The target is a SpoIIAA-like protein from Pseudomonadota.

Target sequence: MIVLKKGMAMLTIENAGNLIEIKIKNTLQTDDFMALGEKADKLIDEYGSIRVLMNAEDFNGWENTDAAEKHFSFVKAHHVKVERLAIIAGHMWQHWIAAMARVFMHPEIKVFDKNQLEAARNWLKQ

Starting binder sequence: SAEKAKERRVGPLMLQMQQVMKAIHAAQNEYKATGDQEVAKKIVRLAKELARLLEELRRVIDSN

Predicted starting complex, target first:
């Protein structure tokens, strides 16, 4: 279990086998993608592919254009090795995330409301 | 490189979409509180702008 709790970083990362759970508490920053990349690469090397729970219920966007660019680069580098992506998002982001996922993603993607955490976890295990 | 050029075009678009989405969310809350038809019209205009930005993003991604 890797928990990144720096005063500036609002990201937690945990895994059980090839299932990775990511929680974003506010904004994504450029440095967040180093920890995400290292963890994803390690699990992909070990298991061949991963399943991702992205808990974005408190997500409030990217700090700046560099963070958005790094997020795009991260997705491009890893999406072919993601089997399933469950995204928990607040109402502001749900439609945008669904639209974006249709452009970039190879994985099977499902969007969940904030009260559907266990449903998201169960779907990722199927 | 072509990938670096794509990243430079994508970042600003993602931030523009972020700003439009935050404006939509604020307008939706205002509409819930007031029922103002002018606020509903603003939401429609913003949704159209978001759709335009998404299409532009798709074109950028597909161009390379």
């Amino acid at each position: 279990m890797i928990v990144l709790k720096k005063g500036m970083a609002m990201l937690t990362i945990e895994n059980a086998g090839n299932l990775i759970e990511i929680k974003i508490k506010n904004t994504l920053q450029t440095d967040d993608f180093m920890a995400l990349g290292e963890k994803a690469d390690k699990l992909i090397d070990e298991y061949g592919s991963i399943r991702v729970l992205m808990n974005a219920e408190d997500f409030n966007g990217w700090e700046n254009t560099d963070a958005a660019e790094k997020h795009f680069s991260f997705v491009k580098a890893h999406h072919v090795k993601v089997e399933r992506l469950a995204i928990i998002a607040g109402h502001m982001w749900q439609h945008w995330i669904a639209a974006m996922a249709r452009v970039f993603m190879h994985p099977e993607i499902k969007v969940f409301d904030k009260n559907q955490l266990e449903a998201a976890r169960n779907w990722l295990k199927q | 490189s072509a990938e670096k050029a794509k990243e430079r075009r994508v970042g600003p678009l993602m931030l523009q979409m972020q700003q439009v989405m935050k404006a939509i969310h604020a307008a939706q809350n205002e509409y819930k509180a007031t029922g103002d038809q002018e606020v509903a019209k603003k939401i429609v205009r913003l949704a159209k702008e978001l759709a335009r930005l998404l299409e532009e993003l798709r074109r950028v991604i597909d161009s390379n």

All structures and changes in binding described here were computed, not measured.

## Step 1: M14G and H25W

Two swaps were made in the binder's first helix, where M14 lay against target W62 and A68, and H25 against target M92. By the model, the variant was far less likely to bind than its parent, the starting design. It had no reliable pose, and both swaps were dropped. Glycine removes a side chain and weakens helices, while tryptophan adds bulk, so either could have been responsible.

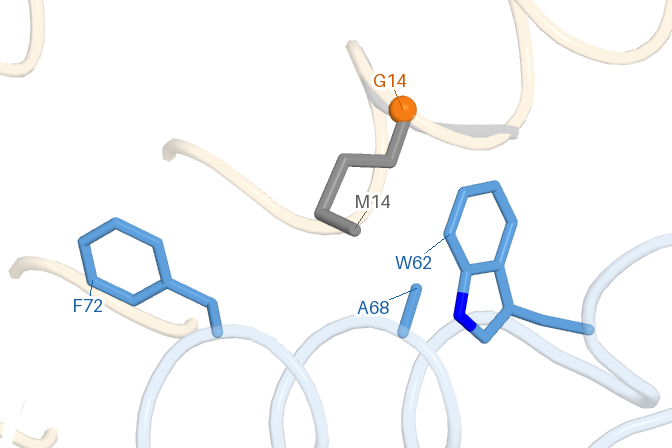
M14G laid onto the parent's pose near target W62, A68 and F72, with the old side chain gray, the new residue orange and the target blue. Here and below, any dashes link polar atoms that lie close in one sampled model; a bond that most other predictions lack is treated as absent in the text.

## Step 2: M14Y

M14Y alone replaced the methionine that met target W62 and A68. Binding became less likely in the model, and M14 stayed. No dependable pose emerged, but a rigid ring with a polar tip may fit this nonpolar site less easily than a flexible chain.

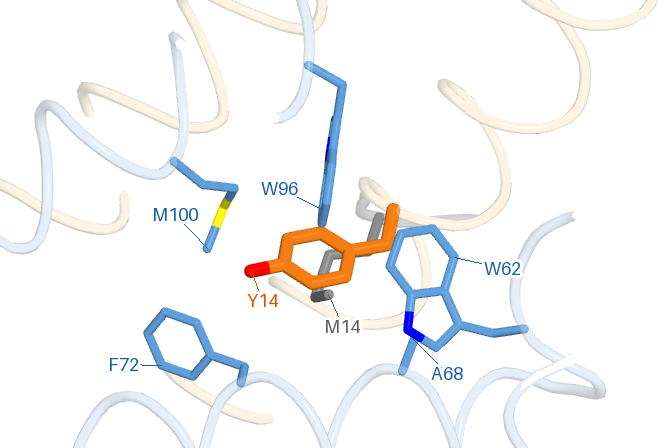
M14Y among target W62, A68, F72, W96 and M100.

## Step 3: L15F

The neighboring binder residue, L15, touched target N64 and T65 and was swapped for phenylalanine. The model rated this variant more likely to bind, making it the parent. F15 kept both contacts and also reached target W62, so the larger ring probably covered more of that loop.

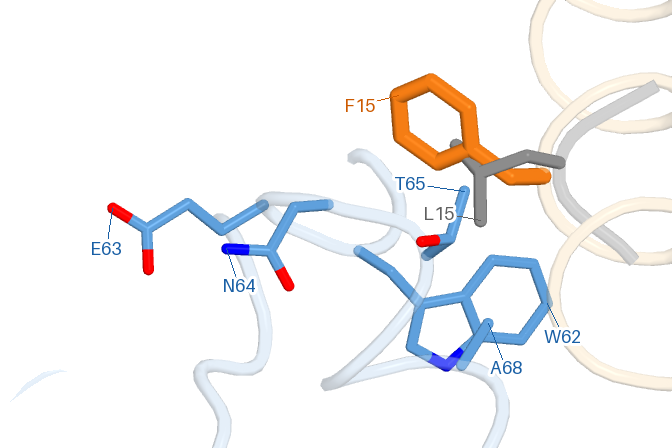
L15F beside target W62, N64 and T65.

## Step 4: V10D

V10D put aspartate in the first helix where valine had rested on target F72. The predicted likelihood of binding fell sharply, and the swap was discarded. The binder could not be placed with confidence. A likely cause was the cost of taking a charged group out of water and pressing it against a nonpolar ring.

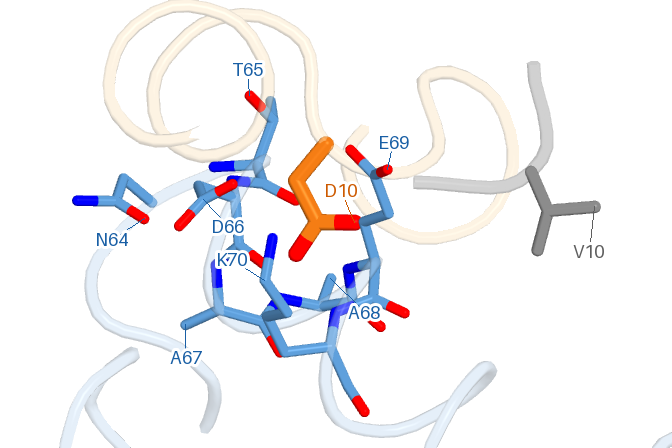
V10D laid onto the parent's pose, with target residues N64 through K70.

## Step 5: Q18L and K22R

In the first helix, Q18 sat against target G61, W62 and W93 and hydrogen-bonded to the W62 backbone. Binder K22 touched target N60 and bonded to its backbone. With Q18L and K22R, the design was much less likely to bind, by the model, and the parent stood. No trustworthy pose was found. Leucine cannot make glutamine's side-chain hydrogen bond, a plausible cause, although arginine may also have contributed.

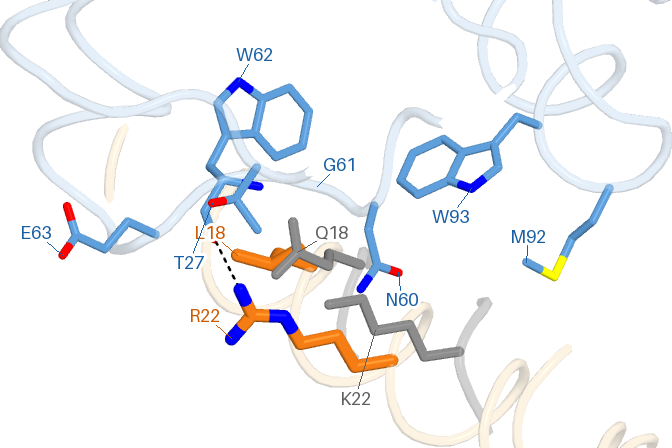
Q18L and K22R near target N60, G61, W62 and W93.

## Step 6: P12E

P12E replaced a first-helix proline that only grazed target T65. The model found the result far more likely to bind, and it became the parent. E12 settled against T65. Elsewhere, binder V10 and M14 gained contact with target F104, and binder L50 with target W96. M14 lost contact with W96, and binder R58 no longer sat near the like charge of target R102. Proline lacks the backbone NH used in helical hydrogen bonds, so removing it probably let the helix sit better along the target.

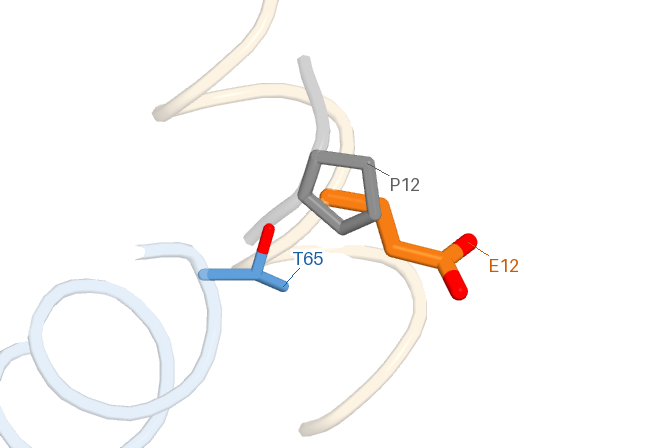
P12E next to target T65.

## Step 7: M14L

Binder M14, by now touching target W62, A68, M100 and F104, was swapped for leucine. Binding was about as likely as before in the model, and the parent remained. L14 kept those partners except M100, while binder M17 lost target W96 and binder I61 lost target F72. Another nonpolar chain of similar size apparently sufficed.

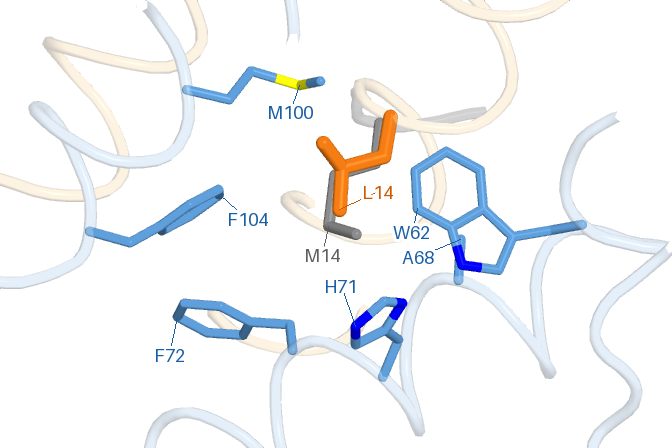
M14L among target W62, A68, M100 and F104.

## Step 8: M21I and L54M

M21I changed a first-helix residue lying on target W93 and W96. L54M changed a second-helix residue that only brushed target W96, A99 and V103. Together they made binding more likely, by the model, and both were carried forward. I21 held both tryptophans and added target M92, while M54 lay against target A99 and M100. Fuller nonpolar packing may explain the gain, but neither swap was tested alone.

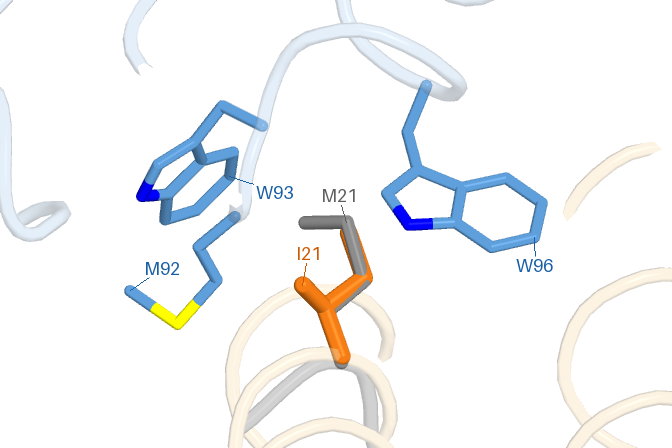
M21I beside target M92, W93 and W96.

## Step 9: I24L

I24L altered a first-helix position with no lasting target contact. The modelled chance of binding hardly moved, and I24 stayed. L24 only skimmed target W96, probably too lightly to matter.

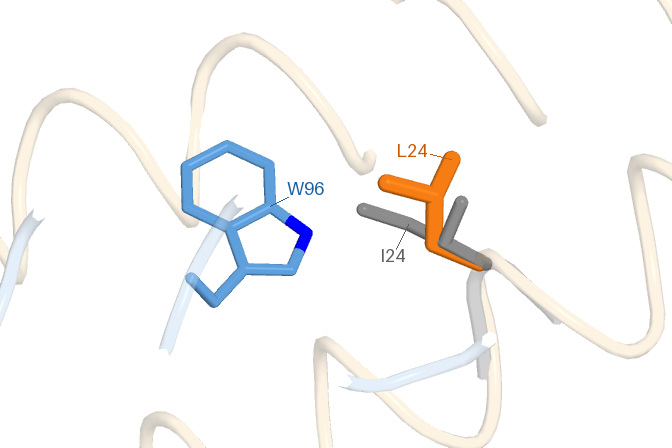
I24L near target W96.

## Step 10: M14L

M14L was tried on the newer parent, whose methionine still met target W62, A68, M100 and F104. The model judged it about equally likely to bind, and it was not kept. Leucine again gave up M100 and held the rest, suggesting that this contact was dispensable.

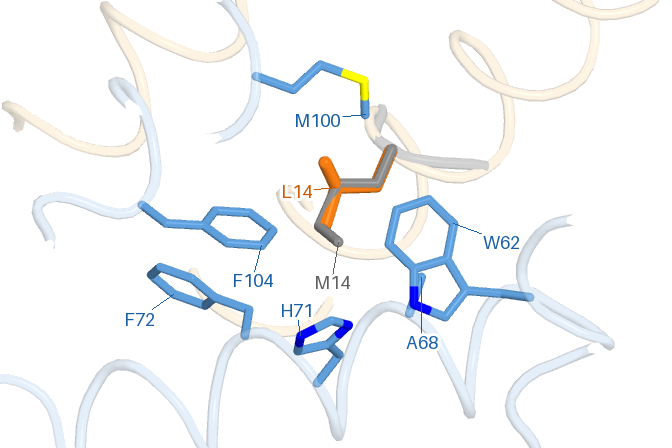
M14L with target W62, A68, F72, M100 and F104.

## Step 11: I21V

I21V shortened the binder side chain facing target M92, W93 and W96. Predicted binding was neither clearly more nor less likely, so I21 remained. Valine reached the same partners, which may explain the tie. Binder K22 gained target W93, while binder E12 and I61 lost target T65 and F72, respectively.

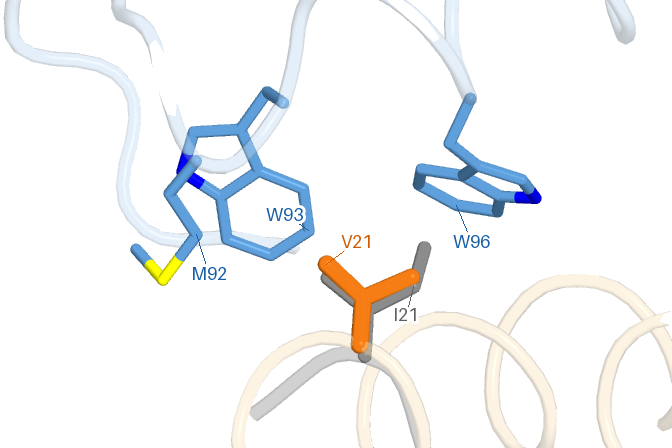
I21V against target M92, W93 and W96.

## Step 12: M54Y

Binder M54, resting on target A99 and M100, became tyrosine. This left the design about as likely to bind in the model, and the parent was retained. Y54 touched target A99 and V103 and hydrogen-bonded to the A99 backbone. These gains may have merely offset the loss of M100.

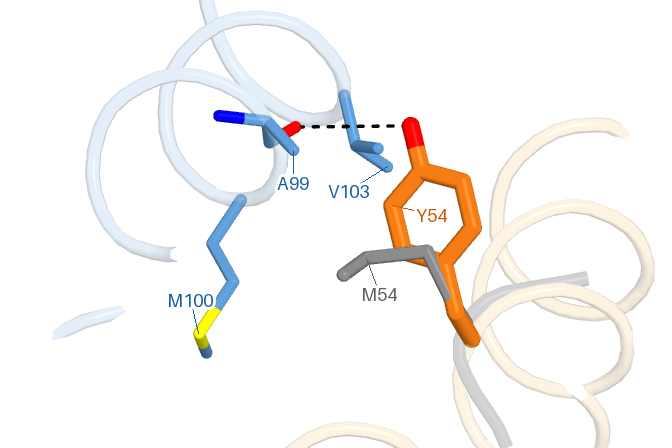
M54Y beside target A99, M100 and V103.

## Step 13: E7Q and M14F

First-helix E7 touched target F72, hydrogen-bonded to S73 and formed a salt bridge with K76, while lying near the like charge of target E69. Binder M14 met target W62, A68, M100 and F104. By the model, E7Q with M14F was less likely to bind, and both were dropped.

Q7 kept F72 and S73 and escaped the repulsion, but lost the salt bridge. F14 added target F72 and W96, yet binder E3, E12 and L50 lost their packing against target K76, T65 and W96, respectively. The ring may have pushed the binder out of place, in line with M14Y, but the missing salt bridge could also have mattered.

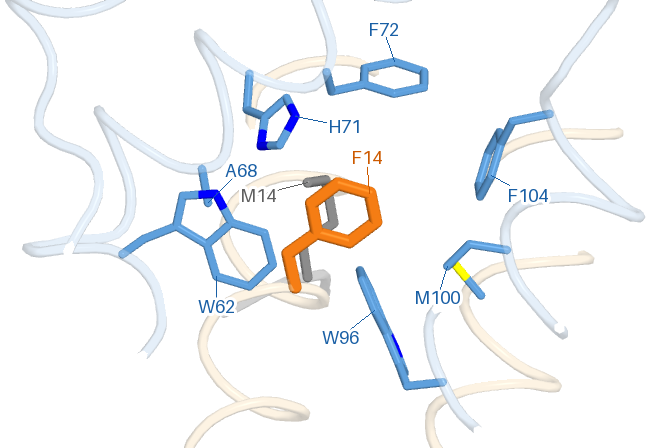
M14F among target W62, A68, F72, W96, M100 and F104.

## Step 14: E3S and I61M

E3S replaced a first-helix glutamate that leaned on target K76 and formed a salt bridge with it. I61M replaced a second-helix residue touching target F72, V103 and F104. The model saw little change in the likelihood of binding, and neither was adopted. S3 hydrogen-bonded to K76 and M61 kept isoleucine's partners, so each may have been an adequate substitute.

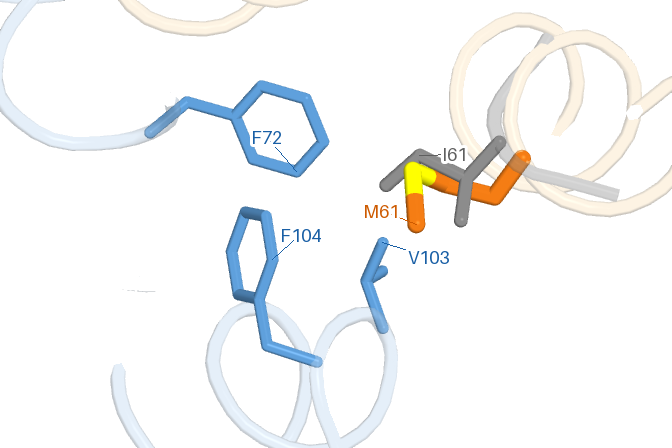
I61M against target F72, V103 and F104.

## Step 15: K4N and I61M

I61M, at that same target patch, was next paired with K4N, where the binder's lysine scarcely reached target E69. The variant came out about as likely to bind in the model, and the parent stood. N4 remained marginal and M61 preserved the packing, consistent with a neutral result.

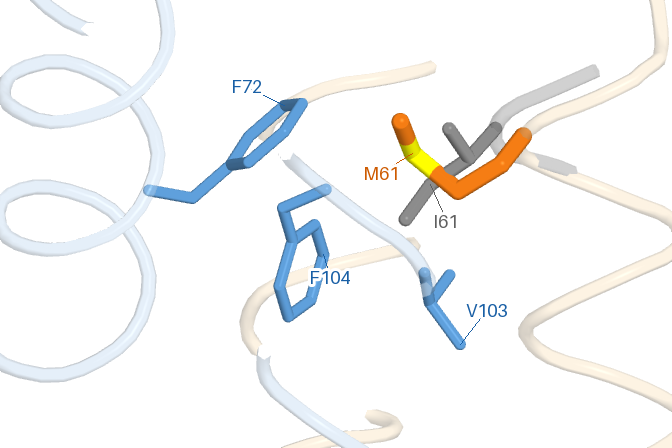
I61M, from the variant also carrying K4N, with target F72, V103 and F104.

## Step 16: R8T

First-helix R8, in faint contact with target E69, became threonine. The computed chance of binding held steady, and R8 stayed. T8 hydrogen-bonded to E69, while binder E12 lost target T65. A bond at the edge of an interface competes with water and may have added little.

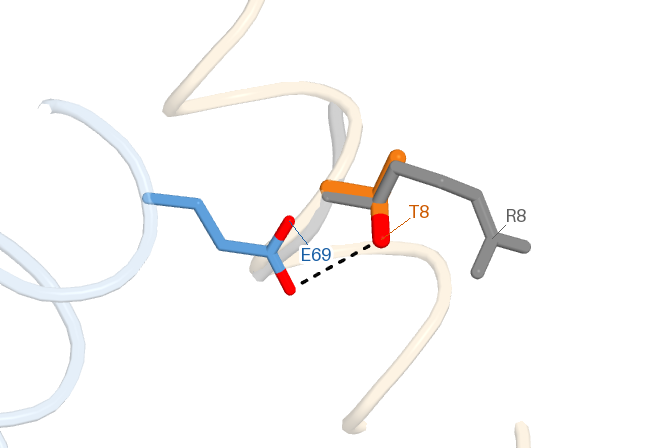
R8T near target E69.

## Step 17: E7D

E7D shortened the binder's acidic side chain that met target F72, S73 and K76, close to E69. By the model, binding was roughly as likely, and E7 was retained. D7 kept the F72 contact, hydrogen bond and salt bridge, and lay against E69. The shorter acid apparently did the same job.

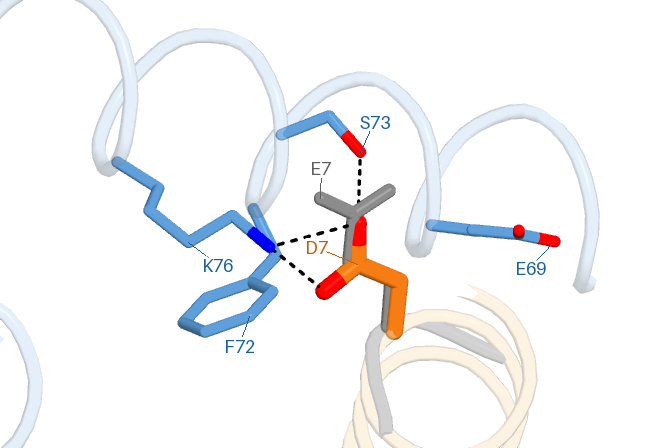
E7D among target E69, F72, S73 and K76.

## Step 18: E3D

Binder E3, which touched target K76 and paired with its charge, became aspartate. The predicted likelihood of binding was essentially unchanged, so the parent remained. D3 lost the packing but kept the salt bridge, suggesting that length mattered little here.

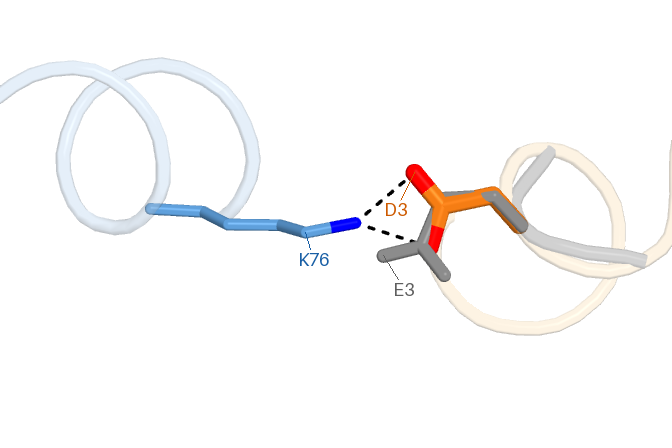
E3D beside target K76.

## Step 19: L50P

L50P put proline in the second helix, where leucine touched target W96. The model rated it about as likely to bind as the parent, and it was not kept. P50 still met W96, and binder M54 gained contact with that ring. Proline usually strains a helix, and the contacts do not clearly explain its tolerance here.

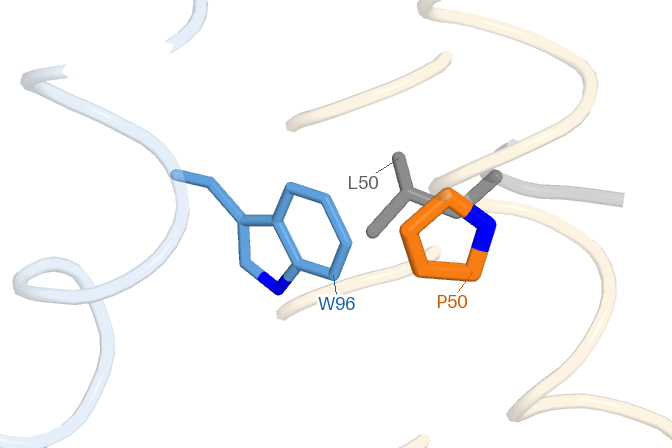
L50P next to target W96.

## The resulting design

The best design was the parent formed in step 8, carrying P12E, L15F, M21I and L54M. By the model, it was far more likely to bind than the start, and its interface was predicted with confidence.

Final sequence: SAEKAKERRVGELMFQMQQVIKAIHAAQNEYKATGDQEVAKKIVRLAKELARLMEELRRVIDSN

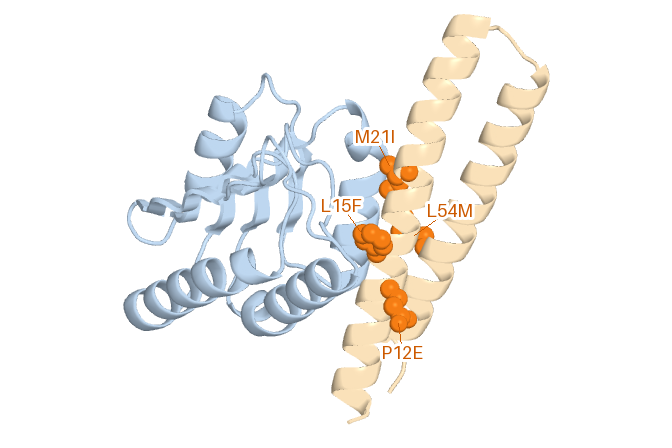
The whole final complex, with the target pale blue, the binder pale orange and side chains that differ from the start as orange spheres.

## What this target wants

The predictions favored a largely nonpolar face on the binder's first helix: valine at 10 against target F72, methionine or leucine at 14 against W62, A68 and F104, and phenylalanine at 15 against W62, N64 and T65. Isoleucine and valine served similarly at binder position 21, facing target M92, W93 and W96. On the second helix, L50, M54 and I61 extended this face across target W96 to F104, with some freedom in side-chain shape.

Polar contacts bordered this core. Binder Q18 and K22 hydrogen-bonded to the target's loop backbone, so the predictions favored keeping that pair. Acids at binder positions 3 and 7 paired with target K76, and either length served.

The predictions argued against proline at binder position 12, where glutamate did far better, and against aspartate at 10 or tyrosine at 14. Glycine or phenylalanine at 14 and leucine at 18 also deserve caution, although each lowered the modelled chance of binding only in the company of another swap and was never tested alone.